Target, a DUF1667 domain-containing protein from Clostridia: MQTTKVTCVICPVGCEIEVDHELVNGVETVKEVRNNKCPRGLKYASAEVVNPERVLTSTVRINGGEFARIPVKSEKPVPKSSLFECMKQIRQITVTSPVKMGDVIIPNVAGTGINIIATHNG
Starting binder, a minibinder of 89 residues: MDDDQEYKEELVAAFFAQMLIANEDAVKENRKAVDQIYRKFFRLAQSSSKSAEEIMKELIKEAQKVLPGIDPDALAQFANQAMEQAEIS

Backbone model:
């Protein structure tokens, strides 16, 4: 049993929420949540402990463009646990100019169901 | 020095992406100027002997000139987030 403190950014008060959790068969499982002032704070703190997510930003190689690399980002937040595999796939890809902002560079990156898109024309 | 080049490139790209996420409308309204900043600093990352910190400080100043309605504290946060993201690689 482990307790993690999470500051809630949903509630204007900035509640310091305590989440009791433990690994059950390799899965982070929430056992109890305390000090949340609203239902959205409970959901936010639970999710941050169980499956934190981040918008990934990086670059990919491009042939025939002005620069050798162009910037990309994940279309939606990806699981933090997937960031390394996402970066690995991004580092191995090379695209060919032209590329337009918003183009899908890697569909379903690392099996997340989330696309990597270009953030600048190349 | 060459290892620093790739790190600097990732920093510039991450800052630009964070700015786009947080300020989509302002970026659209100033797209050409924002694009010029991106190209300038991506080129500096490739060829400059300036430190990553120096590049980011200059990038923040130029971004504020192009997008004057953006809170300076928000720009500093974008730079910090960019540095954290670039450390993942």
């Amino acid at each position: 049993m482990q307790t993690t403190k999470v500051t809630c950014v949903i509630c204007p008060v900035g509640c310091e929420i305590e989440v009791d959790h433990e690994l059950v068969n390799g899965v982070e499982t929430v056992k109890e949540v305390r000090n949340n002032k609203c239902p959205r704070g409970l959901k936010y703190a639970s999710a941050e402990v169980v499956n934190p997510e981040r918008v990934l930003t990086s670059t990919v190689r491009i042939n025939g463009g002005e620069f050798a690399r162009i910037p990309v980002k994940s279309e939606k937040p990806v699981p933090k646990s997937s960031l390394f595999e996402c970066m690995k796939q991004i580092r191995q890809i090379t695209v060919t100019s032209p590329v337009k902002m918003g183009d899908v560079i890697i569909p379903n990156v690392a099996g997340t169901g989330i696309n990597i898109i270009a953030t600048h024309n190349g | 020095m060459d290892d620093d080049q790739e790190y600097k490139e990732e920093l510039v790209a991450a800052f630009f992406a964070q700015m786009l996420i947080a300020n989509e409308d302002a970026v659209k309204e100033n797209r050409k100027a924002v694009d010029q900043i991106y190209r300038k600093f991506f080129r500096l990352a490739q060829s400059s002997s300036k430190s990553a910190e120096e590049i980011m400080k200059e990038l923040i100043k130029e971004a504020q000139k192009v997008l004057p309605g953006i809170d300076p504290d928000a720009l500093a946060q974008f730079a910090n987030q960019a540095m954290e993201q670039a450390e993942i690689s």

Every structure here is computed, and every effect reported is judged from a structure prediction model's score for the interface, not from a measurement.

Problem 1. The parent sequence, meaning the best design so far, is at first the starting binder. Trial 1 makes two changes: F16K in helix 1 and F42L in helix 2. What happens when both phenylalanines go?

Solution. The pair is predicted to weaken binding, so the parent sequence stays as it is. In the parent, the binder's Phe42 lies against the target's Thr59, Phe67 and Arg69, while Phe16 only grazes Thr119. The variant gives no reliable pose, so its new contacts can't be read. Lys16 probably contributes by putting a charge where an aromatic ring was, but the two changes are not separated.

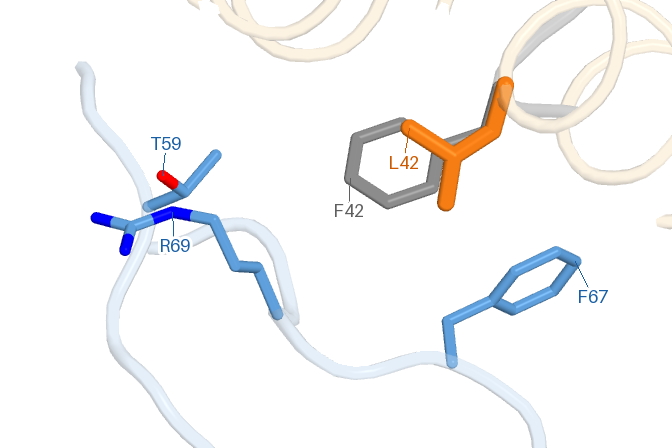
Close-up of F42L laid onto the earlier design's pose, with the old side chain in gray, the new one in orange and the target's Thr59, Phe67 and Arg69 in blue. In every panel, a dashed line is a polar contact in that particular model; the discussion ignores those that don't recur across predictions.

Problem 2. Trial 2 combines E9R in helix 1 with R39Y in helix 2. One position gains a positive charge and the other loses one. Does the complex tolerate the exchange?

Solution. It is predicted to be harmful, and neither change is kept. The binder's Arg39 forms a salt bridge with the target's Glu66 and packs against His120; Glu9 has only slight contact with Thr59 and Arg69. The variant's pose is too uncertain to show what replaces these. A likely factor is that tyrosine, being uncharged, cannot keep the salt bridge, though Arg9 may matter too.

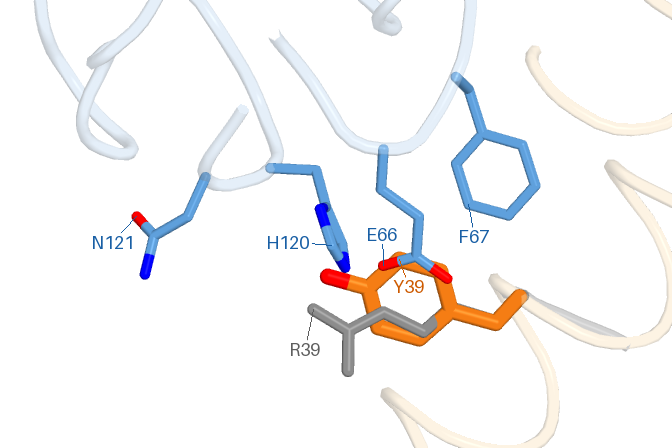
Close-up of R39Y laid onto the earlier design's pose, with the target's Glu66, Phe67, His120 and Asn121.

Problem 3. Trial 3 pairs E9N in helix 1 with Y38F in helix 2. The first removes a charge, the second a hydroxyl. What do these losses cost or gain?

Solution. The double variant is expected to be a stronger binder, and Asn9 and Phe38 enter the parent sequence. Asn9 keeps the same light touch on the target's Thr59 and Arg69, and Phe38 still packs on Pro71 and His120. Nearby, the binder's Phe42 now also reaches Ile70 and Pro71. Perhaps Phe38 helps by shedding a polar group that had no hydrogen bond to the target in the model, but Asn9 may share the credit.

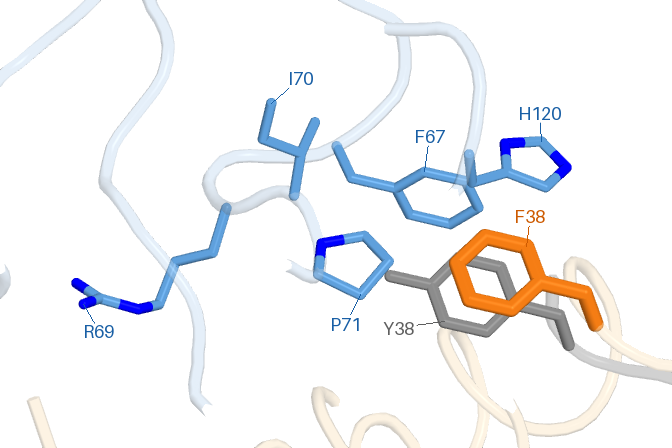
Close-up of Y38F, with the target's Phe67, Arg69, Ile70, Pro71 and His120.

Problem 4. Trial 4 is the single change R39I in helix 2. Can a greasy, branched side chain stand in for arginine here?

Solution. This change is predicted to destabilize the complex severely, and Arg39 stays. In the parent it holds a salt bridge with the target's Glu66 and lies against Phe67. The isoleucine variant has no dependable pose. The likely reason is simple: isoleucine has no charge to offer Glu66.

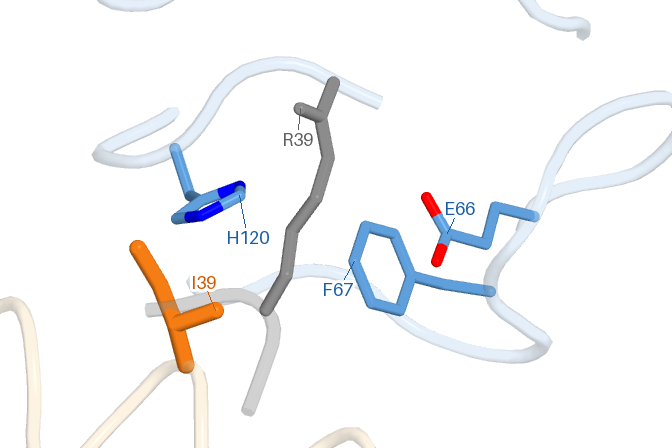
Close-up of R39I, with the target's Glu66, Phe67 and His120.

Problem 5. Trial 5 is F16Y in helix 1, which adds one hydroxyl to the ring. Does that small polar group matter?

Solution. Yes: it is predicted to strengthen binding, and Tyr16 joins the parent sequence. Phe16 had no lasting contact with the target. The side chain of Tyr16 hydrogen-bonds to the backbone of the target's Thr119 and packs on Thr119 and His120, while the binder's Phe42 loses its contact with Ile70. Since this change stands alone, the gain belongs to it, probably through the new hydroxyl.

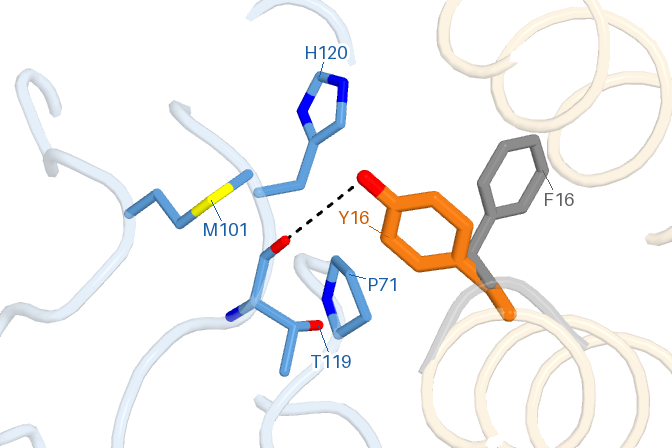
Close-up of F16Y, with the target's Pro71, Met101, Thr119 and His120.

Problem 6. Trial 6 is R39K in helix 2, which preserves the positive charge but changes the group that carries it. Is the charge enough?

Solution. It does not seem to be, as lysine is predicted to be harmful here and Arg39 is retained. Lys39 packs on the target's Phe67 and His120, and the binder's Phe42 regains Ile70, yet the salt bridge with Glu66 is gone. Losing that charge pairing plausibly outweighs the extra packing.

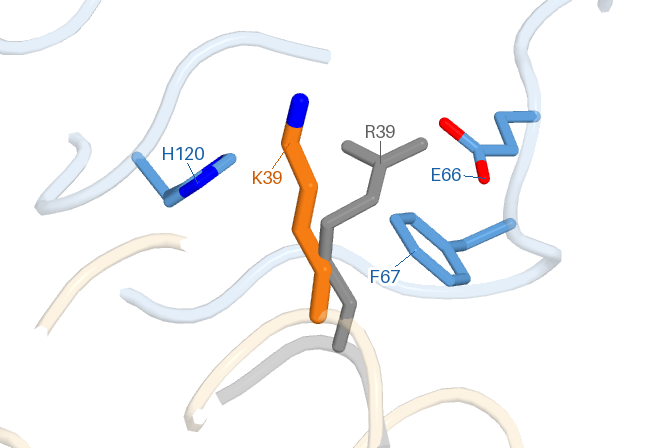
Close-up of R39K, with the target's Glu66, Phe67 and His120.

Problem 7. Trial 7 makes three changes: A17L in helix 1, F42Y in helix 2 and Q85R in helix 4. How does the interface take them together?

Solution. The trio is predicted to weaken binding greatly and is dropped. In the parent, Ala17 sits against the target's Thr57 and Lys73, Phe42 against Thr59, Phe67 and Arg69, and the side chain of Gln85 hydrogen-bonds to the backbone of Val55. No trustworthy pose comes out for the variant. Leucine's extra bulk at position 17 may be one cause, but nothing here isolates it.

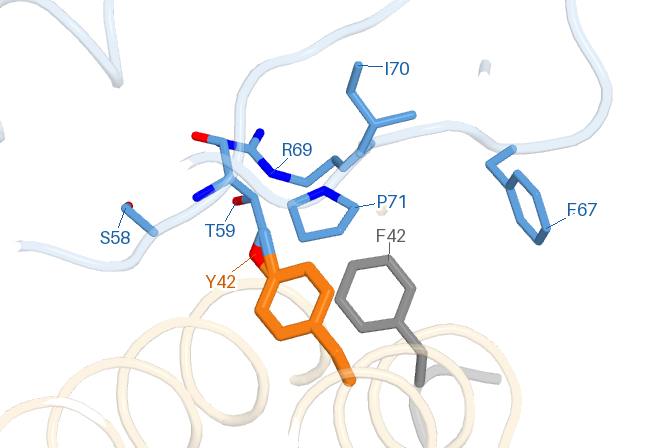
Close-up of F42Y, with the target's Ser58, Thr59, Phe67, Arg69, Ile70 and Pro71.

Problem 8. Trial 8 joins A14L and Y16I, two residues apart in helix 1. Both new side chains are aliphatic. Do they suit this face?

Solution. Together they are expected to make a much weaker binder, so Ala14 and Tyr16 remain. Ala14 makes only slight contact with the target's Thr57, whereas Tyr16 has its hydrogen bond to the Thr119 backbone and packs on Thr119 and His120. The variant's pose is unreliable. Isoleucine has neither ring nor hydroxyl, which probably hurts, though the share due to Leu14 is unknown.

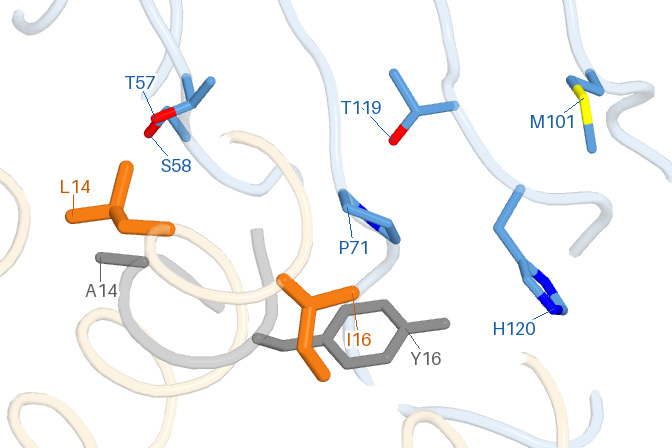
Close-up of Y16I and A14L, with the target's Thr57, Ser58, Pro71, Met101, Thr119 and His120.

Problem 9. Trial 9 combines D2S, in the loop before helix 1, with I88A, near the end of helix 4. What do these changes near the chain's two ends do?

Solution. They are predicted to be very harmful, and the parent sequence is unchanged. Asp2 has no steady contact with the target, while Ile88 packs on the target's Leu83. The variant yields no pose worth reading. Alanine's smaller hydrophobic surface is a plausible cause, but D2S is not ruled out.

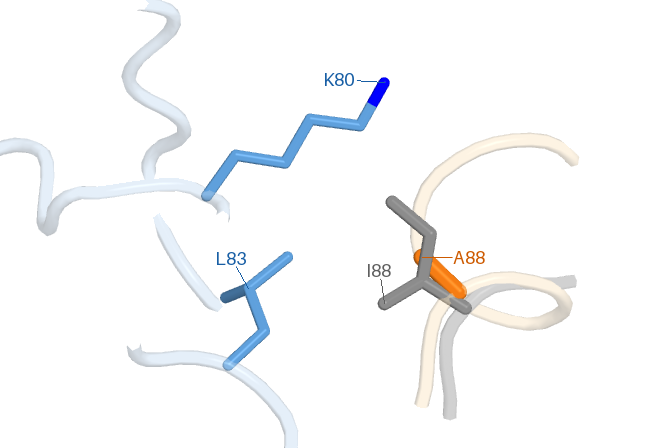
Close-up of I88A laid onto the earlier design's pose, with the target's Lys80 and Leu83.

Problem 10. Trial 10 makes three changes: E6Y and E10Q in helix 1, and S89W at the chain's end. Two negative charges go and two large rings arrive. Where does the balance fall?

Solution. The set is predicted to be harmless, with no real change either way, and it is not carried forward. Tyr6 gives up Glu6's salt bridge with the target's Arg91 and packs on Arg69 instead. Gln10 keeps its predecessor's hydrogen bonds and packing with Ser58 and Thr59. Trp89 trades a backbone hydrogen bond to Arg91 for packing on Met87 and Arg91. Elsewhere, the binder's Arg31 gains packing on Met101 and Gln85 a hydrogen bond to Thr57. Gains and losses may roughly cancel.

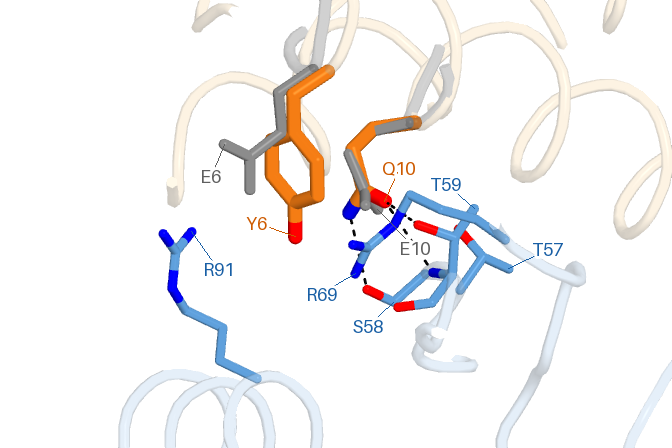
Close-up of E10Q and E6Y, with the target's Thr57, Ser58, Thr59, Arg69 and Arg91.

Problem 11. Trial 11 pairs E10H in helix 1 with F42N in helix 2. A charged residue becomes an aromatic one, and an aromatic one becomes small and polar. What follows?

Solution. The pair is predicted to stabilize the complex, and His10 and Asn42 enter the parent sequence. His10 keeps a hydrogen bond to the target's Thr59 and packs on Arg69, but loses Ser58. Asn42 retains only Phe67. The whole pose shifts: the binder's Glu6 forms a salt bridge with Arg61, Asn9 reaches Ala68 and Ala13 reaches Thr59, while Ala13 leaves Pro71, Tyr16 no longer packs on Thr119 and Ala17 leaves Thr57. With so much moving at once, the contacts do not show which change helps.

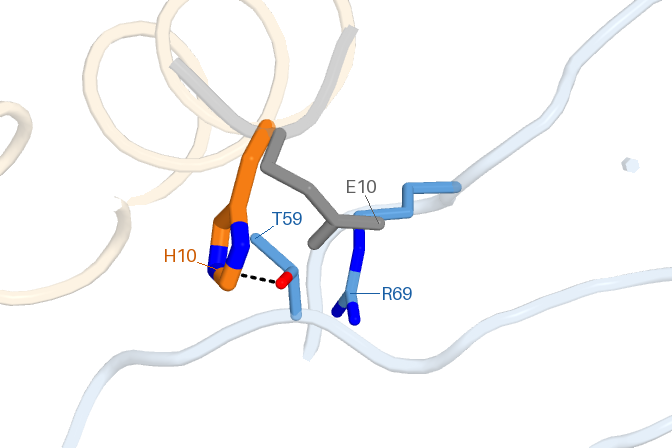
Close-up of E10H, with the old binder laid onto the new pose and the target's Thr59 and Arg69.

Problem 12. Trial 12 is the single change A13M in helix 1. Does a longer hydrophobic side chain find more to hold?

Solution. No; it is predicted to destabilize the complex badly, and Ala13 stays. The alanine packs directly on the target's Thr59 and Arg69, and the methionine variant has no reliable pose. The likeliest reason is size: methionine needs room that this close contact may not have.

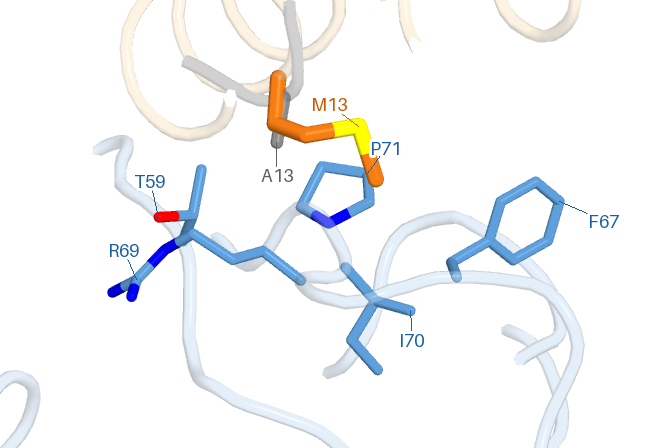
Close-up of A13M, with the target's Thr59, Phe67, Arg69, Ile70 and Pro71.

Problem 13. Trial 13 combines D4E in helix 1 with P72E in helix 4. Can residues away from the target still affect the result?

Solution. They apparently can, since the pair is expected to be a weaker binder and is set aside. Neither position has a lasting contact with the target before or after. Elsewhere, the binder's Gln18 gains a hydrogen bond to the target's Thr57 and Leu20 loses Pro71. These small shifts do not explain the result.

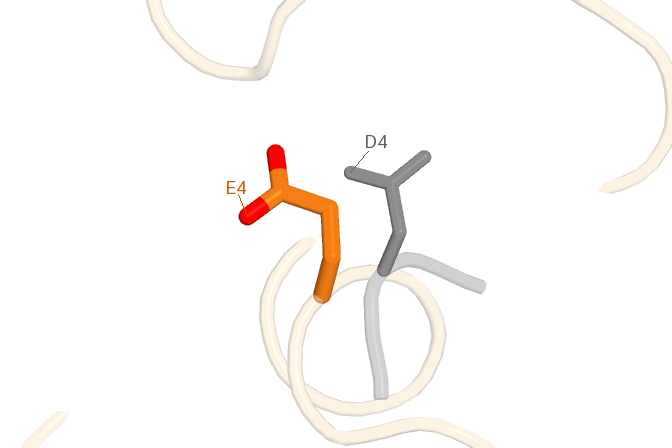
Close-up of D4E, where no target residue is close enough to be drawn.

Problem 14. Trial 14 makes three changes: A22N in helix 1, and Q85E and I88A in helix 4. How do they fare together?

Solution. They are predicted to weaken binding, and none is kept. Asn22, like Ala22, has no steady contact. Glu85 looks busy: it hydrogen-bonds to the target's Ser58, packs on Ser58 and Met87, and makes a backbone hydrogen bond to Arg91. Ala88 loses a faint touch on Arg91. The binder's Glu6 and Asn9 gain Arg69 and Ala13 gains Ile70, while His10 loses Arg69 and Leu20 loses Pro71. The lost hydrophobic bulk at position 88 may count, but the contacts alone do not settle it.

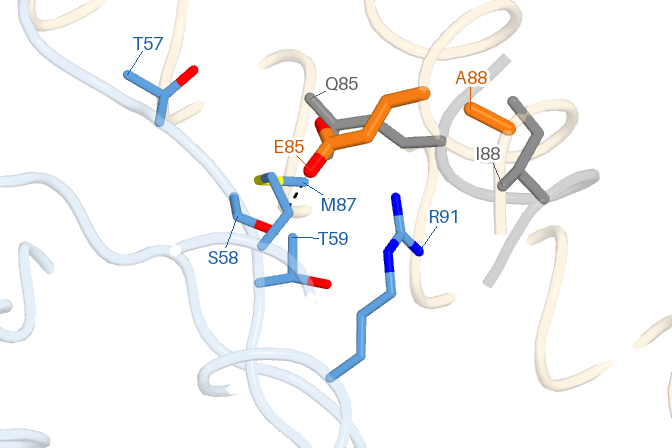
Close-up of Q85E and I88A, with the target's Thr57, Ser58, Thr59, Met87 and Arg91.

Problem 15. Trial 15 tests A14L in helix 1 by itself. Is a larger hydrophobic side chain useful here?

Solution. On its own it is predicted to be harmful, so Ala14 remains. Yet Leu14 packs on the target's Thr57 and Ser58, where Ala14 merely brushed Thr59. The binder's Glu6 gains a salt bridge with Arg69, and Ala17 gains Thr57. Ala13 swaps Arg69 for Pro71, and Leu20 loses Pro71. The contacts look no poorer, so they leave the outcome unexplained.

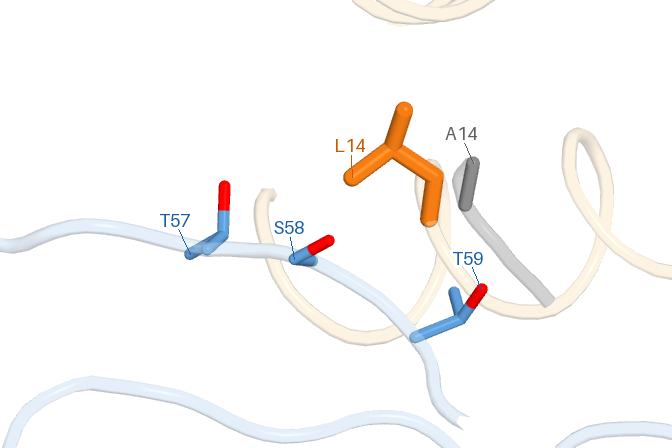
Close-up of A14L, with the target's Thr57, Ser58 and Thr59.

Problem 16. Trial 16 puts A14L in helix 1 together with R39W in helix 2 and Q85P in helix 4. What becomes of the interface?

Solution. The combination is predicted to be severely harmful, and the parent sequence stands. Arg39 has its salt bridge with the target's Glu66 and packs on Phe67, Gln85 packs on Met87, and Ala14 barely meets Thr59. The variant's pose cannot be trusted. Tryptophan's lack of charge probably matters, but all three changes are entangled.

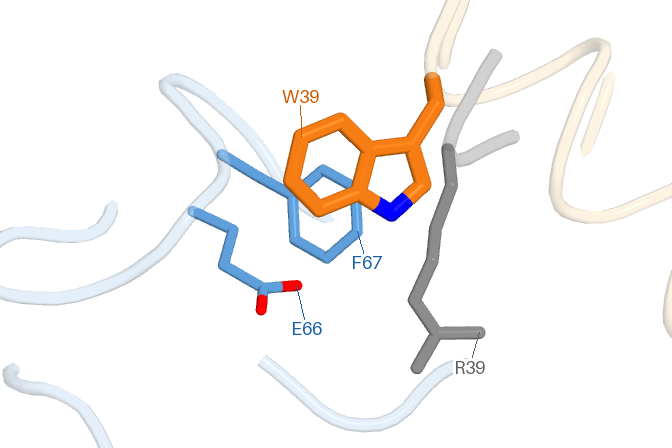
Close-up of R39W, with the target's Glu66 and Phe67.

Problem 17. Trial 17 turns two glutamines into glutamates: Q46E in helix 2 and Q85E in helix 4. Does the added negative charge suit the target?

Solution. It seems not to, as the pair is predicted to weaken binding strongly and is discarded. Glu46 keeps its slight contact with the target's Glu66 and Ala68, while Glu85 gains a hydrogen bond to Ser58 and still packs on Met87. The binder's Glu6 and Asn9 gain Arg69; His10 and Ala13 lose it, and Ala17 loses Pro71. Placing Glu46 near the like-charged Glu66 is a plausible fault, though not an isolated one.

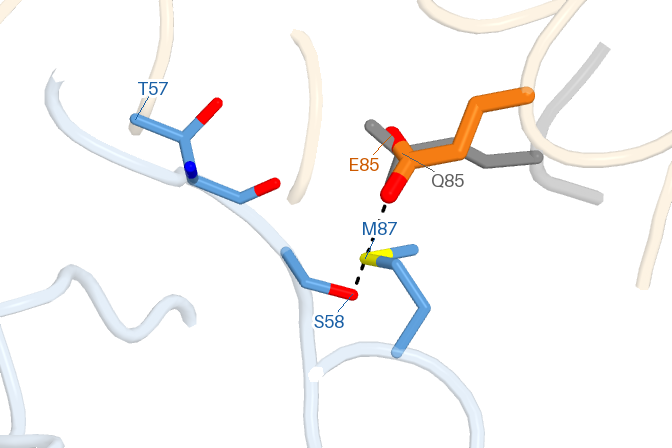
Close-up of Q85E, with the target's Thr57, Ser58 and Met87.

Problem 18. Trial 18 joins A14L in helix 1 with Q36R in helix 2 and M56V in helix 3. How does Leu14 behave in this company?

Solution. The trio is predicted to be helpful, and Leu14, Arg36 and Val56 all enter the parent sequence. Leu14 again packs on the target's Thr57 and Ser58; Arg36 and Val56 make no steady contact. The binder's Glu6 gains a salt bridge with Arg69, Asn9 packs on Arg69 and Ala17 on Thr57, while Leu20 loses Pro71 and Arg31 loses a hydrogen bond to the Thr119 backbone. As A14L alone is predicted to be harmful in the same parent, the benefit must depend on one or both partners, by a route the contacts do not reveal.

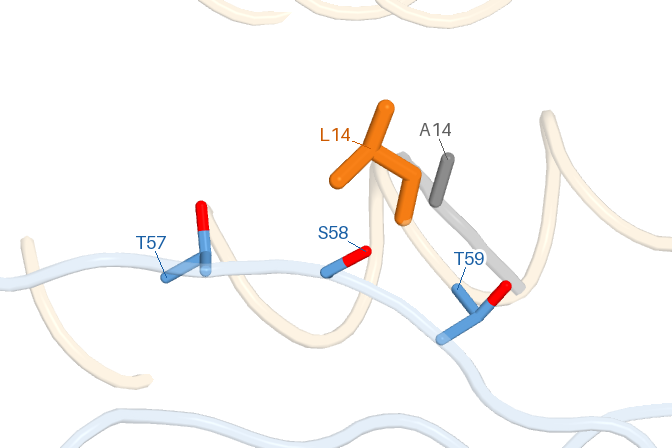
Close-up of A14L, with the target's Thr57, Ser58 and Thr59.

The best design overall is this one, carrying E9N, E10H, A14L, F16Y, Q36R, Y38F, F42N and M56V. It is expected to be a far stronger binder than the starting sequence: MDDDQEYKNHLVALFYAQMLIANEDAVKENRKAVDRIFRKFNRLAQSSSKSAEEIVKELIKEAQKVLPGIDPDALAQFANQAMEQAEIS

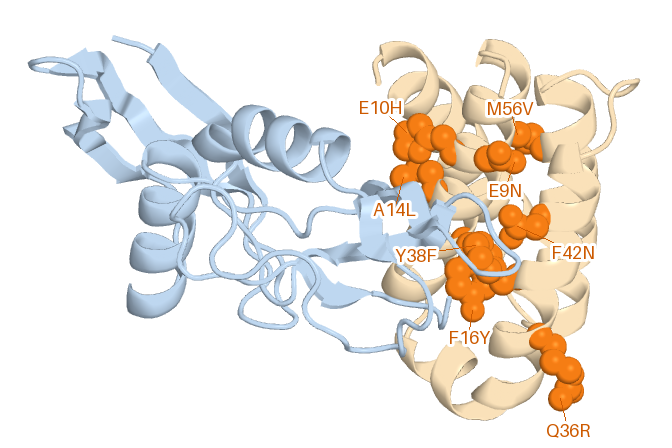
The whole final complex, with the target in pale blue, the binder in pale orange and the side chains that differ from the start as orange spheres.

What does this target want from a binder? The predictions speak most clearly at position 39. They favor arginine, paired with the target's Glu66: isoleucine and lysine each fail alone, and tyrosine and tryptophan fail in company. At position 16 they favor tyrosine, whose gain over phenylalanine is isolated. At position 13 they favor small alanine against Thr59 and Arg69, and methionine is best avoided.

Other lessons are looser. Phe38, against Phe67, Pro71 and His120, arrives with Asn9; His10, near Thr59 and Arg69, arrives with Asn42. Each pair is favored, but its members are untested alone. Leu14 is favored only alongside Arg36 and Val56. Gln85 is worth keeping, since arginine, glutamate and proline all appear in losing sets, as does alanine in place of Ile88. Extra negative charge near Glu66 is a tentative thing to avoid.

Finally, a longer list of contacts does not guarantee a better prediction, and residues that never touch the target may still matter.